Side-chain replacements in an antibody Fv designed against primosomal replication protein N

The target was primosomal replication protein N from Pelistega.

Target sequence: MNQLNLRARVIEVKPLRFTPAGIPVQELLLEHCGESLEAGYTRKVEFTVLAVAIGEIAQQVQQVALGTEITIQGFLSSSRKNSSKLVLHIQSAQFARQVPSKVLV

Starting Fv, numbered sequentially along each chain: VH: DVQLQESGPGLVKPSQSLSLTCSVTGYSITGGKYWSWIRQFPGNKLEWMGYILPNGYTSFNPSLKSRFSITRDTSKNQFFLKLNSVTTEDTATYYCTRVDRESMVIDFWGQGTSVTVSS VL: DIQLTQTTSSLSASLGDRVTISCRASQDIQGYLNWYQQKPDGTVKLLIYYTSNLASGVPSRFTASGSGRDYSLAISNLEQEDIATYFCQQNFLSPFTFGGGTKLEIK

Structure prediction before any mutation:
């Protein structure tokens, strides 16, 4: 089983690209900030991860605004053969557009 | 009363590296905001260079290729710009800025520091 | 990259006037458009975020609107302190990009 659920924020949207066969590929950089219970203690968990959407899902995540919260179902794979760098492959996603409500200063 | 202040050399020779410091007061640089660099060329054009996240991860403008990096010293509440292999086209006023994580809006700017690249 | 065009690079007006500064994006940016004021001494501050929201401490004589690709900033009852260059900026997609600026002078 290689199945991941992740809530994250989009902090980079790379240019849409296509495979030689014309299949769309959308790469995103995601930031997760959350808390997890581990050994009876609440632990703050923060990280970034590269994500990729290929095919029909690429069109659904295309043009997502920076800062959008996205909930992802997908799987992890290496960025290239024999690499320890992981990429999150998006199979499905739910997202909401948020109008910034914070008063700055 | 968040304040950002740039410092560093005002003159750099071509092919050398530009190094700048942003000193932050009134807010911890690990406090959940992003920290970024923006430069303004002669003729007023503004270019966002990149930001560093609270966990140390960096994201940068592809136009800078691999010449640019951002680092930080959390004990001094400072973050840094390094730009390698500069040319006269890197002559600009450099601003350090804060980006609000929730809105992705640049909410504070430093005063700016002028950097000239000339032989 | 998303280009922002401010077609008016310089604008001259009298105290008490109302002026409007336009910004057009190369694509729909869904309201993710901010405005910044750069004073003659080079200092920069946020005026407006997400199309029309005033940043803290910004006078109500600043207003802004827009949608899709077209956005504008309006300044009513111009005051001497409004002498500045005004930049639009998008945070819809990376990289952040800026308009070319509109310099406002009071005659």
């Amino acid at each position: 089983m290689n199945q991941l659920n992740l809530r994250a924020r989009v902090i980079e949207v790379k240019p849409l690209r296509f495979t030689p066969a014309g299949i769309p590929v959308q790469e995103l950089l995601l930031e997760h900030c959350g808390e997890s219970l581990e050994a009876g203690y609440t632990r703050k968990v923060e990280f970034t991860v590269l994500a990729v959407a290929i095919g029909e899902i690429a069109q659904q995540v295309q043009q997502v605004a920076l800062g959008t919260e996205i909930t992802i179902q997908g799987f992890l794979s290496s960025s290239r053969k024999n690499s320890s760098k992981l990429v999150l492959h998006i199979q499905s996603a739910q997202f909401a557009r948020q109008v910034p409500s914070k008063v700055l200063v | 009363d968040v304040q950002l202040q740039e410092s560093g050399p005002g003159l750099v020779k071509p092919s050398q590296s530009l190094s700048l410091t942003c000193s932050v007061t009134g807010y911890s640089i690990t406090g959940g905001k992003y920290w970024s660099w923006i430069r303004q060329f002669p003729g007023n054009k503004l270019e966002w260079m990149g930001y560093i996240l609270p966990n140390g991860y960096t994201s940068f403008n592809p136009s800078l290729k691999s010449r640019f990096s951002i680092t930080r010293d959390t004990s001094k509440n400072q973050f840094f710009l390094k730009l390698n292999s500069v040319t006269t086209e890197d002559t600009a006023t450099y601003y350090c800025t804060r980006v609000d994580r929730e809105s992705m809006v640049i909410d504070f700017w430093g005063q700016g520091t002028s950097v000239t690249v000339s032989s | 990259d998303i280009q922002l065009t401010q077609t008016t690079s310089s604008l001259s007006a009298s105290l008490g006037d109302r002026v409007t500064i336009s910004c057009r994006a190369s694509q729909d940016i869904q309201g993710y458009l901010n405005w910044y004021q750069q004073k003659p001494d080079g200092t920069v501050k946020l005026l407006i975020y997400y199309t029309s929201n005033l940043a803290s401490g910004v006078p109500s004589r600043f207003t802004a609107s827009g949608s899709g690709r077209d956005y504008s900033l309006a300044i009513s009852n111009l005051e001497q302190e409004d002498i500045a260059t005004y930049f639009c900026q998008q945070n819809f997609l990376s990289p952040f990009t800026f308009g070319g600026g509109t310099k406002l002078e009071i005659k």

All structures and outcomes below came from computational prediction, and none was confirmed by experiment.

The first variant, light-chain Y32M+Y49F+F92K, was predicted to bind more tightly than the starting Fv. In CDR-L1, Met32 kept the contact that Tyr32 had made with target Ala65 but gave up a hydrogen bond to the Gln98 backbone. At framework position 49, tyrosine had rested against target Pro100 and Lys102 and bonded to the Lys102 backbone, whereas phenylalanine, lacking the hydroxyl, lay against Lys102 and Val103. In CDR-L3, Phe92 had touched target Gln63 and Ala65 and shared a main-chain hydrogen bond with Leu66; Lys92 bonded to the Gln62 backbone instead. These exchanges did not obviously account for the gain, and no single replacement could be credited. The variant became the working design.

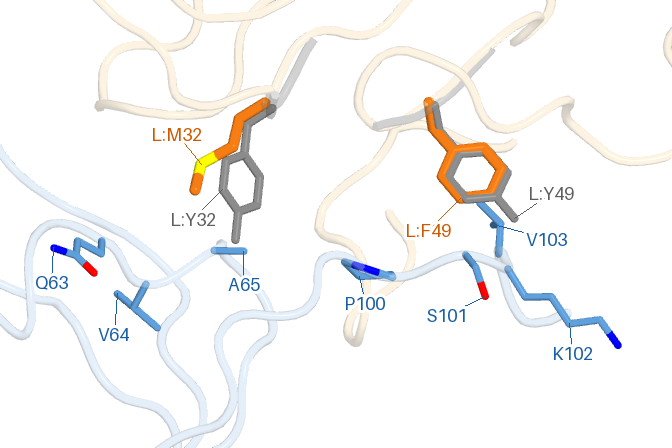
Light-chain Y49F and Y32M near target Ala65 and Pro100 to Val103, with the old binder laid onto the new pose, old side chains in gray, new ones in orange and target residues in blue. Only one of the repeated predictions is pictured each time, with dashes for its possible hydrogen bonds; the discussion ignores those that don't recur across predictions.

With heavy-chain D107Y and light-chain Q30L, the modelled interface improved. Asp107 in CDR-H3 had touched target Val103, and the larger tyrosine reached both Val103 and Val105, whose nonpolar side chains plausibly suited a ring better than a carboxylate. In CDR-L1, Gln30 had only grazed target Gln62 and Gln63, whereas Leu30 settled against Gln63. The unchanged heavy-chain Asp100 also began to touch target Leu104 and hydrogen bond to its backbone. A closer fit to this C-terminal tail of the target may have helped, although the two replacements were not separated. Both entered the working design.

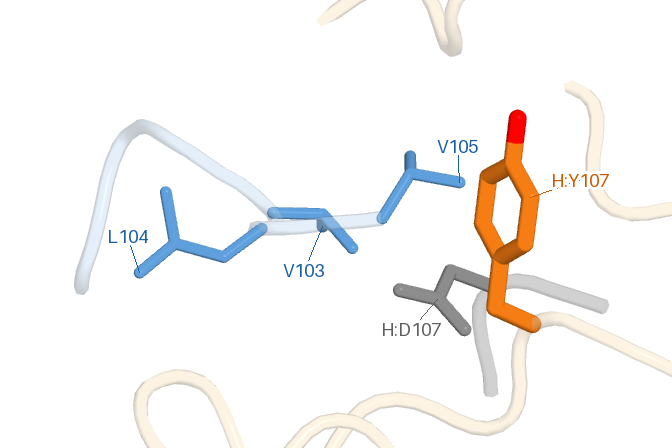
Heavy-chain D107Y beside target Val103, Leu104 and Val105.

Heavy-chain Y51L+F108V was predicted to diminish binding. Tyr51 in CDR-H2 had lain against target Glu12 and hydrogen bonded to it, while Phe108 in CDR-H3 had rested on target Val105. Neither smaller side chain maintained a contact, and leucine had no hydroxyl to offer the glutamate. Heavy-chain Lys33 and Asp100 also lost their bonds to the target Leu104 backbone. Reduced reach at either site could have been responsible, and the pair was discarded.

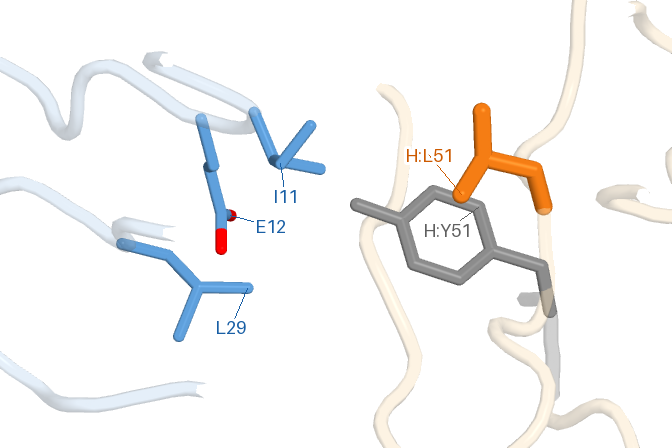
Heavy-chain Y51L with target Ile11, Glu12 and Leu29.

Heavy-chain Y57L+R98F+D100G ranked far worse than the working design. The ring of Tyr57 in CDR-H2 had covered Leu29 and Thr48 on the target's strands, but leucine merely brushed Thr48. In CDR-H3, Arg98 had been at the fringe of target Leu104 and Val105, and phenylalanine made no lasting contact. Gly100, with no side chain, lost the hold of Asp100 on target Val103 and Leu104. The variant thus gave up contacts on both the strands and the tail, which probably explained the large drop. It was not kept.

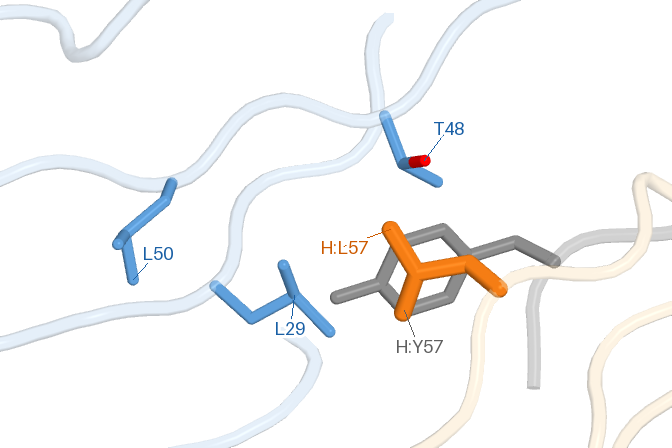
Heavy-chain Y57L with target Leu29, Thr48 and Leu50.

The single replacement heavy-chain L53E was predicted to impair binding severely. Leu53 in CDR-H2 had made a hydrophobic contact with target Ile11. The variant could not be placed on the target with confidence, so its contacts were unknown. A likely explanation was that glutamate brought a charge against a nonpolar side chain, in a region that already held the acidic target Glu31. Leucine stayed.

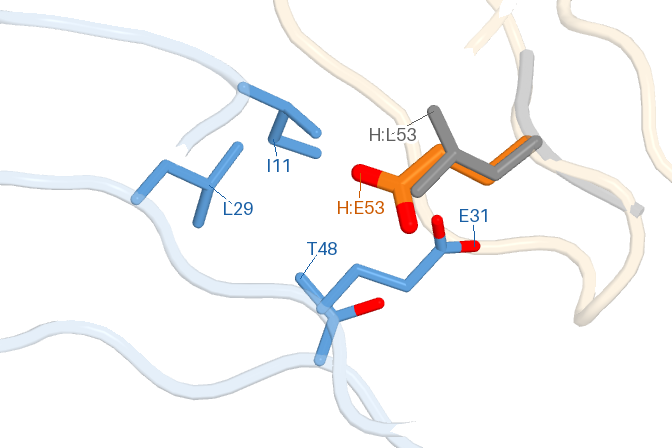
Heavy-chain L53E near target Ile11, Leu29, Glu31 and Thr48, with the variant laid onto the earlier design's pose.

Heavy-chain E102M left predicted binding essentially unchanged. Glu102 in CDR-H3 had touched target Leu104, and methionine touched both Leu104 and Arg9. Elsewhere, heavy-chain Arg101 gained a salt bridge to target Glu46, while heavy-chain Tyr34 and Tyr51 lost packing against target Glu31 and Glu12, respectively. The negative charge at position 102 appeared dispensable, but a hydrophobic side chain brought no net benefit, and the working design kept glutamate.

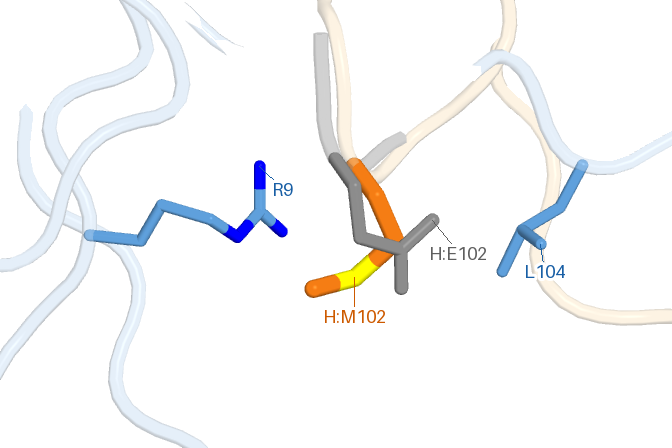
Heavy-chain E102M with target Arg9 and Leu104.

The modelled interface deteriorated sharply when heavy-chain Y34L+P54N was combined with light-chain Y50L. Tyr34 in CDR-H1 had hydrogen bonded to target Arg9 and Glu31 while lying against Ile11 and Glu31; leucine preserved none of this. Position 54 in CDR-H2 was peripheral, with proline skimming target Glu31 and asparagine skimming Glu46. In CDR-L2, Leu50 retained target Val99 but lost Pro100, a residue whose ring often stacks well on aromatic side chains. Heavy-chain Asp100 also let go of target Leu104. Removal of the tyrosines seemed the likeliest cause, though neither was tested alone, and the variant was set aside.

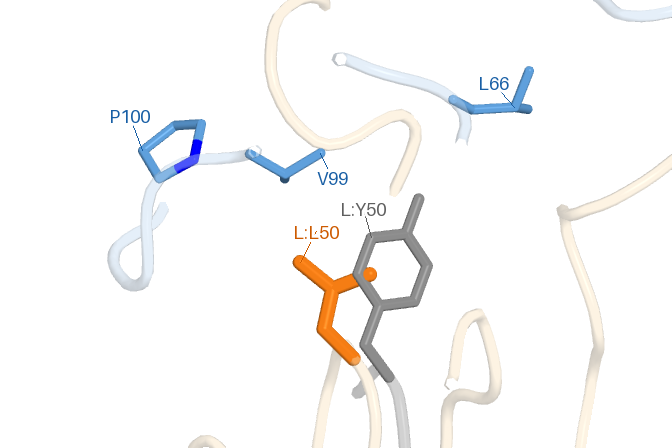
Light-chain Y50L with target Leu66, Val99 and Pro100.

Heavy-chain K33F was predicted to bind more weakly. Lys33 in CDR-H1 had hydrogen bonded to the backbone of target Leu104. Phenylalanine packed against that leucine, but its ring could not supply the bond. Contacts from heavy-chain Glu102 to target Leu104 and from light-chain Asn53 to target Ser101 disappeared too. The result suggested that the exposed backbone of the tail valued a polar partner here more than added hydrophobic surface. Lysine was retained.

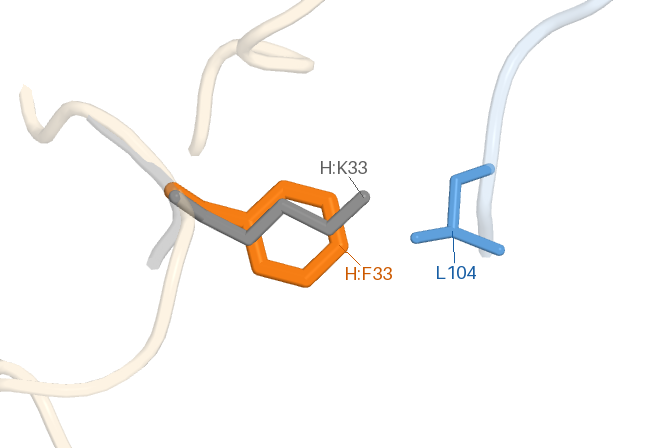
Heavy-chain K33F beside target Leu104.

Light-chain L93V was predicted to boost binding. At this CDR-L3 position, leucine and valine both lay against target Val13 and Pro15. The neighboring light-chain Ser94 gained a hydrogen bond to target Glu12, while heavy-chain Tyr51 stopped packing against that residue. The shorter, branched valine may have seated the loop more comfortably. However, the same Ser94 bond had appeared in variants that ranked no better, so the contacts alone did not explain the gain. Val93 joined the working design.

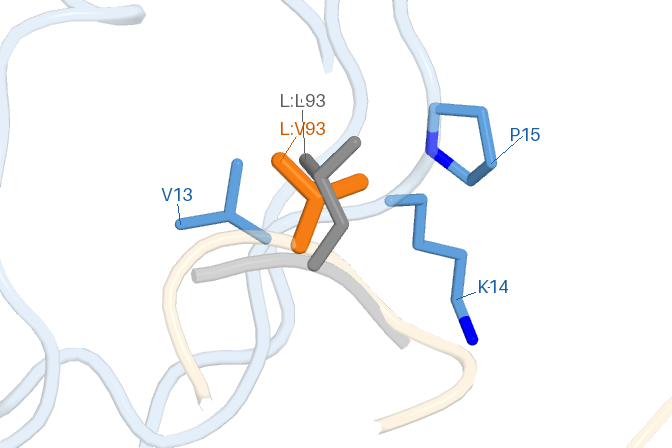
Light-chain L93V with target Val13, Lys14 and Pro15.

A variant carrying heavy-chain Y34K+M104F and light-chain F49Y ranked worse. Tyr34 had touched target Ile11 and bonded to Glu31. Lysine might have paired with that glutamate, but bonded to the Ile11 backbone instead. The flexible Met104 in CDR-H3 had reached target Ile11 and Leu66, whereas the rigid phenylalanine made only marginal contact with Leu66. Light-chain Tyr49 kept target Lys102 and Val103 but lost Ser101. Heavy-chain Glu102 gained a salt bridge to target Arg9, yet both it and heavy-chain Asp100 left Leu104. The new polar contacts apparently failed to offset these losses, and none of the replacements was kept.

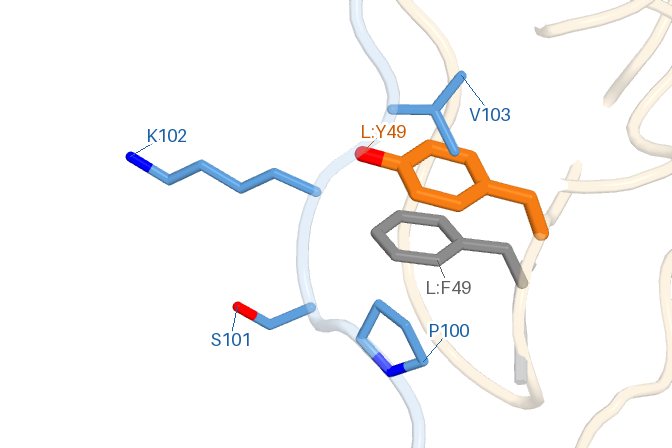
Light-chain F49Y with target Pro100, Ser101, Lys102 and Val103.

After light-chain F96N, the design ranked about the same. Phe96 in CDR-L3 had rested on target Leu66, which the small, polar asparagine scarcely reached. Light-chain Met32 also lost Leu66, while heavy-chain Tyr51 and Leu53 gained packing against target Glu12 and Glu31, respectively. Either these shifts compensated or the ring had contributed little. Phenylalanine remained in the working design.

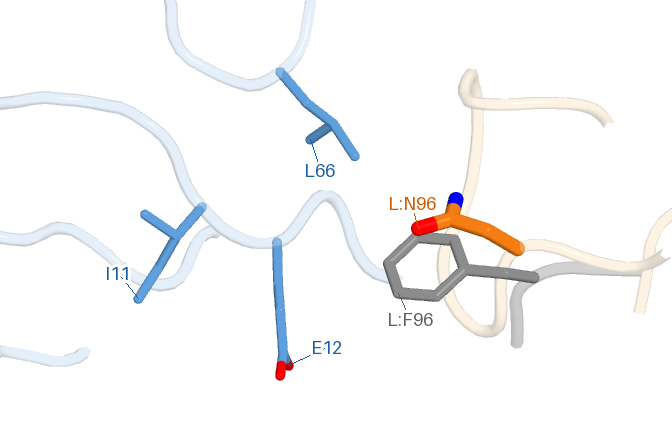
Light-chain F96N with target Ile11, Glu12 and Leu66.

Light-chain M32Y+F49Y+K92F, which restored the starting residues at these positions, was predicted to bind much more weakly. Tyr32 touched target Ala65 but not Leu66, which Met32 had also reached. Tyr49 bonded to the target Val103 backbone but lost Ser101. Phe92 recovered its contacts with target Gln63, Ala65 and Leu66 at the expense of the lysine's bond to Gln62. On the heavy chain, Tyr51 lost its bond to target Glu12 and Asp100 lost Leu104, suggesting that the light-chain residues influenced how the whole Fv sat. The outcome supported Met32, Phe49 and Lys92 as a set, and all were retained.

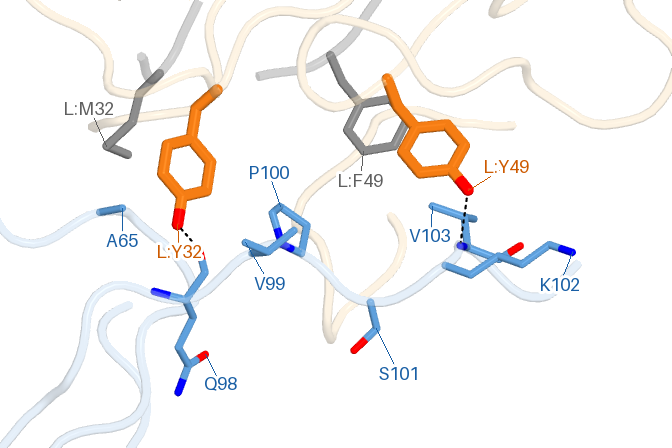
Light-chain F49Y and M32Y near target Ala65 and Gln98 to Val103.

Heavy-chain D100R together with light-chain L30S was predicted to impair binding. Asp100 had touched target Val103 and Leu104 and bonded to the Leu104 backbone, but the long, positive arginine found no stable partner. Ser30 was apparently too small to maintain the leucine's contact with target Gln63. Heavy-chain Lys33, Glu102 and Tyr107 also lost contacts with the tail, and new ones from light-chain Tyr50 and Asn91 to target Leu66 did not make up the difference. As with glycine, a variant lacking Asp100 fared poorly, though again other replacements accompanied it. The working design stood.

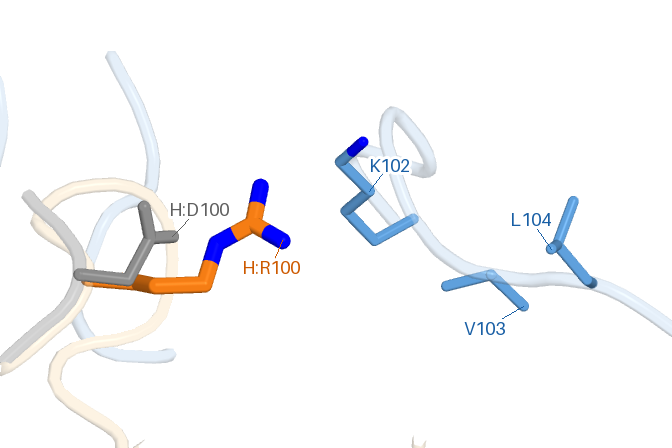
Heavy-chain D100R with target Lys102, Val103 and Leu104.

Heavy-chain E102D had no appreciable effect on predicted binding. Aspartate kept the charge and, although shorter, still touched target Leu104. Taken with the methionine result, this indicated that position 102 tolerated changes in both length and charge. Glutamate was left in place.

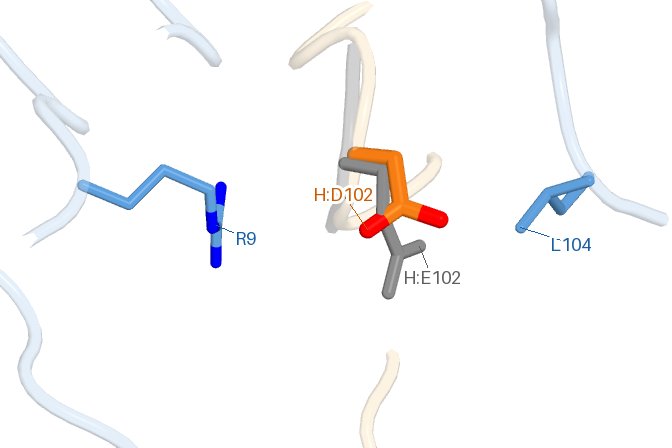
Heavy-chain E102D with target Arg9 and Leu104.

With light-chain S94W, the modelled interface deteriorated. Ser94 in CDR-L3 had touched target Glu12, hydrogen bonded to it and shared a main-chain bond with Val13. Tryptophan preserved the packing and the main-chain bond but lost the hydrogen bond to Glu12. Packing also lapsed between heavy-chain Met104 and target Ile11, light-chain Met32 and target Leu66, and heavy-chain Asp100 and target Leu104. The bulky ring may have displaced its surroundings, and serine was kept.

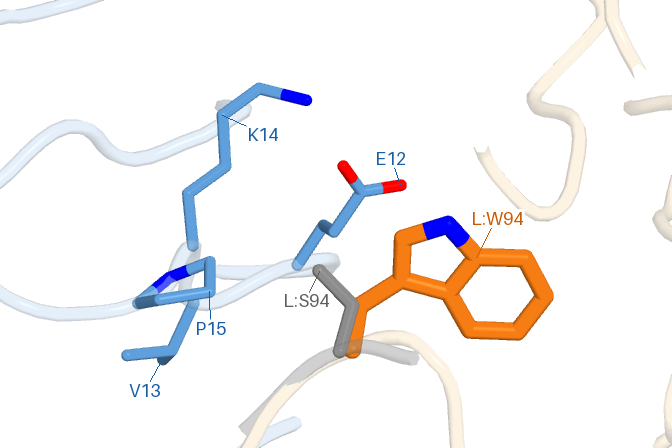
Light-chain S94W with target Glu12, Val13, Lys14 and Pro15.

The best design overall therefore carried heavy-chain D107Y and light-chain Q30L+Y32M+Y49F+F92K+L93V. It ranked far better than the starting Fv, although its interface was predicted with only moderate confidence.

Final sequence: VH: DVQLQESGPGLVKPSQSLSLTCSVTGYSITGGKYWSWIRQFPGNKLEWMGYILPNGYTSFNPSLKSRFSITRDTSKNQFFLKLNSVTTEDTATYYCTRVDRESMVIYFWGQGTSVTVSS VL: DIQLTQTTSSLSASLGDRVTISCRASQDILGMLNWYQQKPDGTVKLLIFYTSNLASGVPSRFTASGSGRDYSLAISNLEQEDIATYFCQQNKVSPFTFGGGTKLEIK

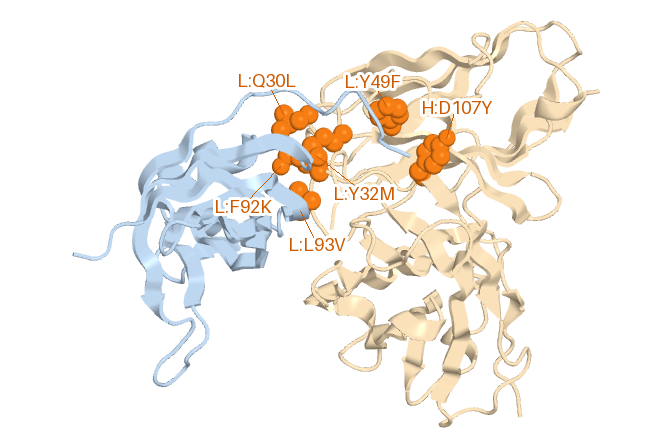
The whole final complex, with the target in pale blue, the binder in pale orange and side chains that differ from the start as orange spheres.

On the target's strands, the predictions favored hydrophobic contact with Ile11, Leu29 and Thr48 alongside polar partners for Glu12 and Glu31. Heavy-chain Leu53, Tyr57 and Met104 supplied the former, and heavy-chain Tyr34, Tyr51 and Arg101 the latter, helped by a small, polar light-chain Ser94. Beside it, light-chain position 93 did better with the compact valine than with leucine. Around target Gln62 to Leu66, the preferred light-chain residues were Leu30, Met32 and Lys92.

Along the target's tail, the predictions favored aromatic side chains at light-chain 49 and 50 and heavy-chain 107 and 108, with heavy-chain Lys33 and Asp100 bonding to the Leu104 backbone. Many of these preferences rested on combined replacements. Single replacements argued most directly against an acidic residue at heavy-chain 53, an aromatic ring in place of heavy-chain Lys33 and bulk at light-chain 94, while heavy-chain 102 and light-chain 96 accepted the alternatives tried.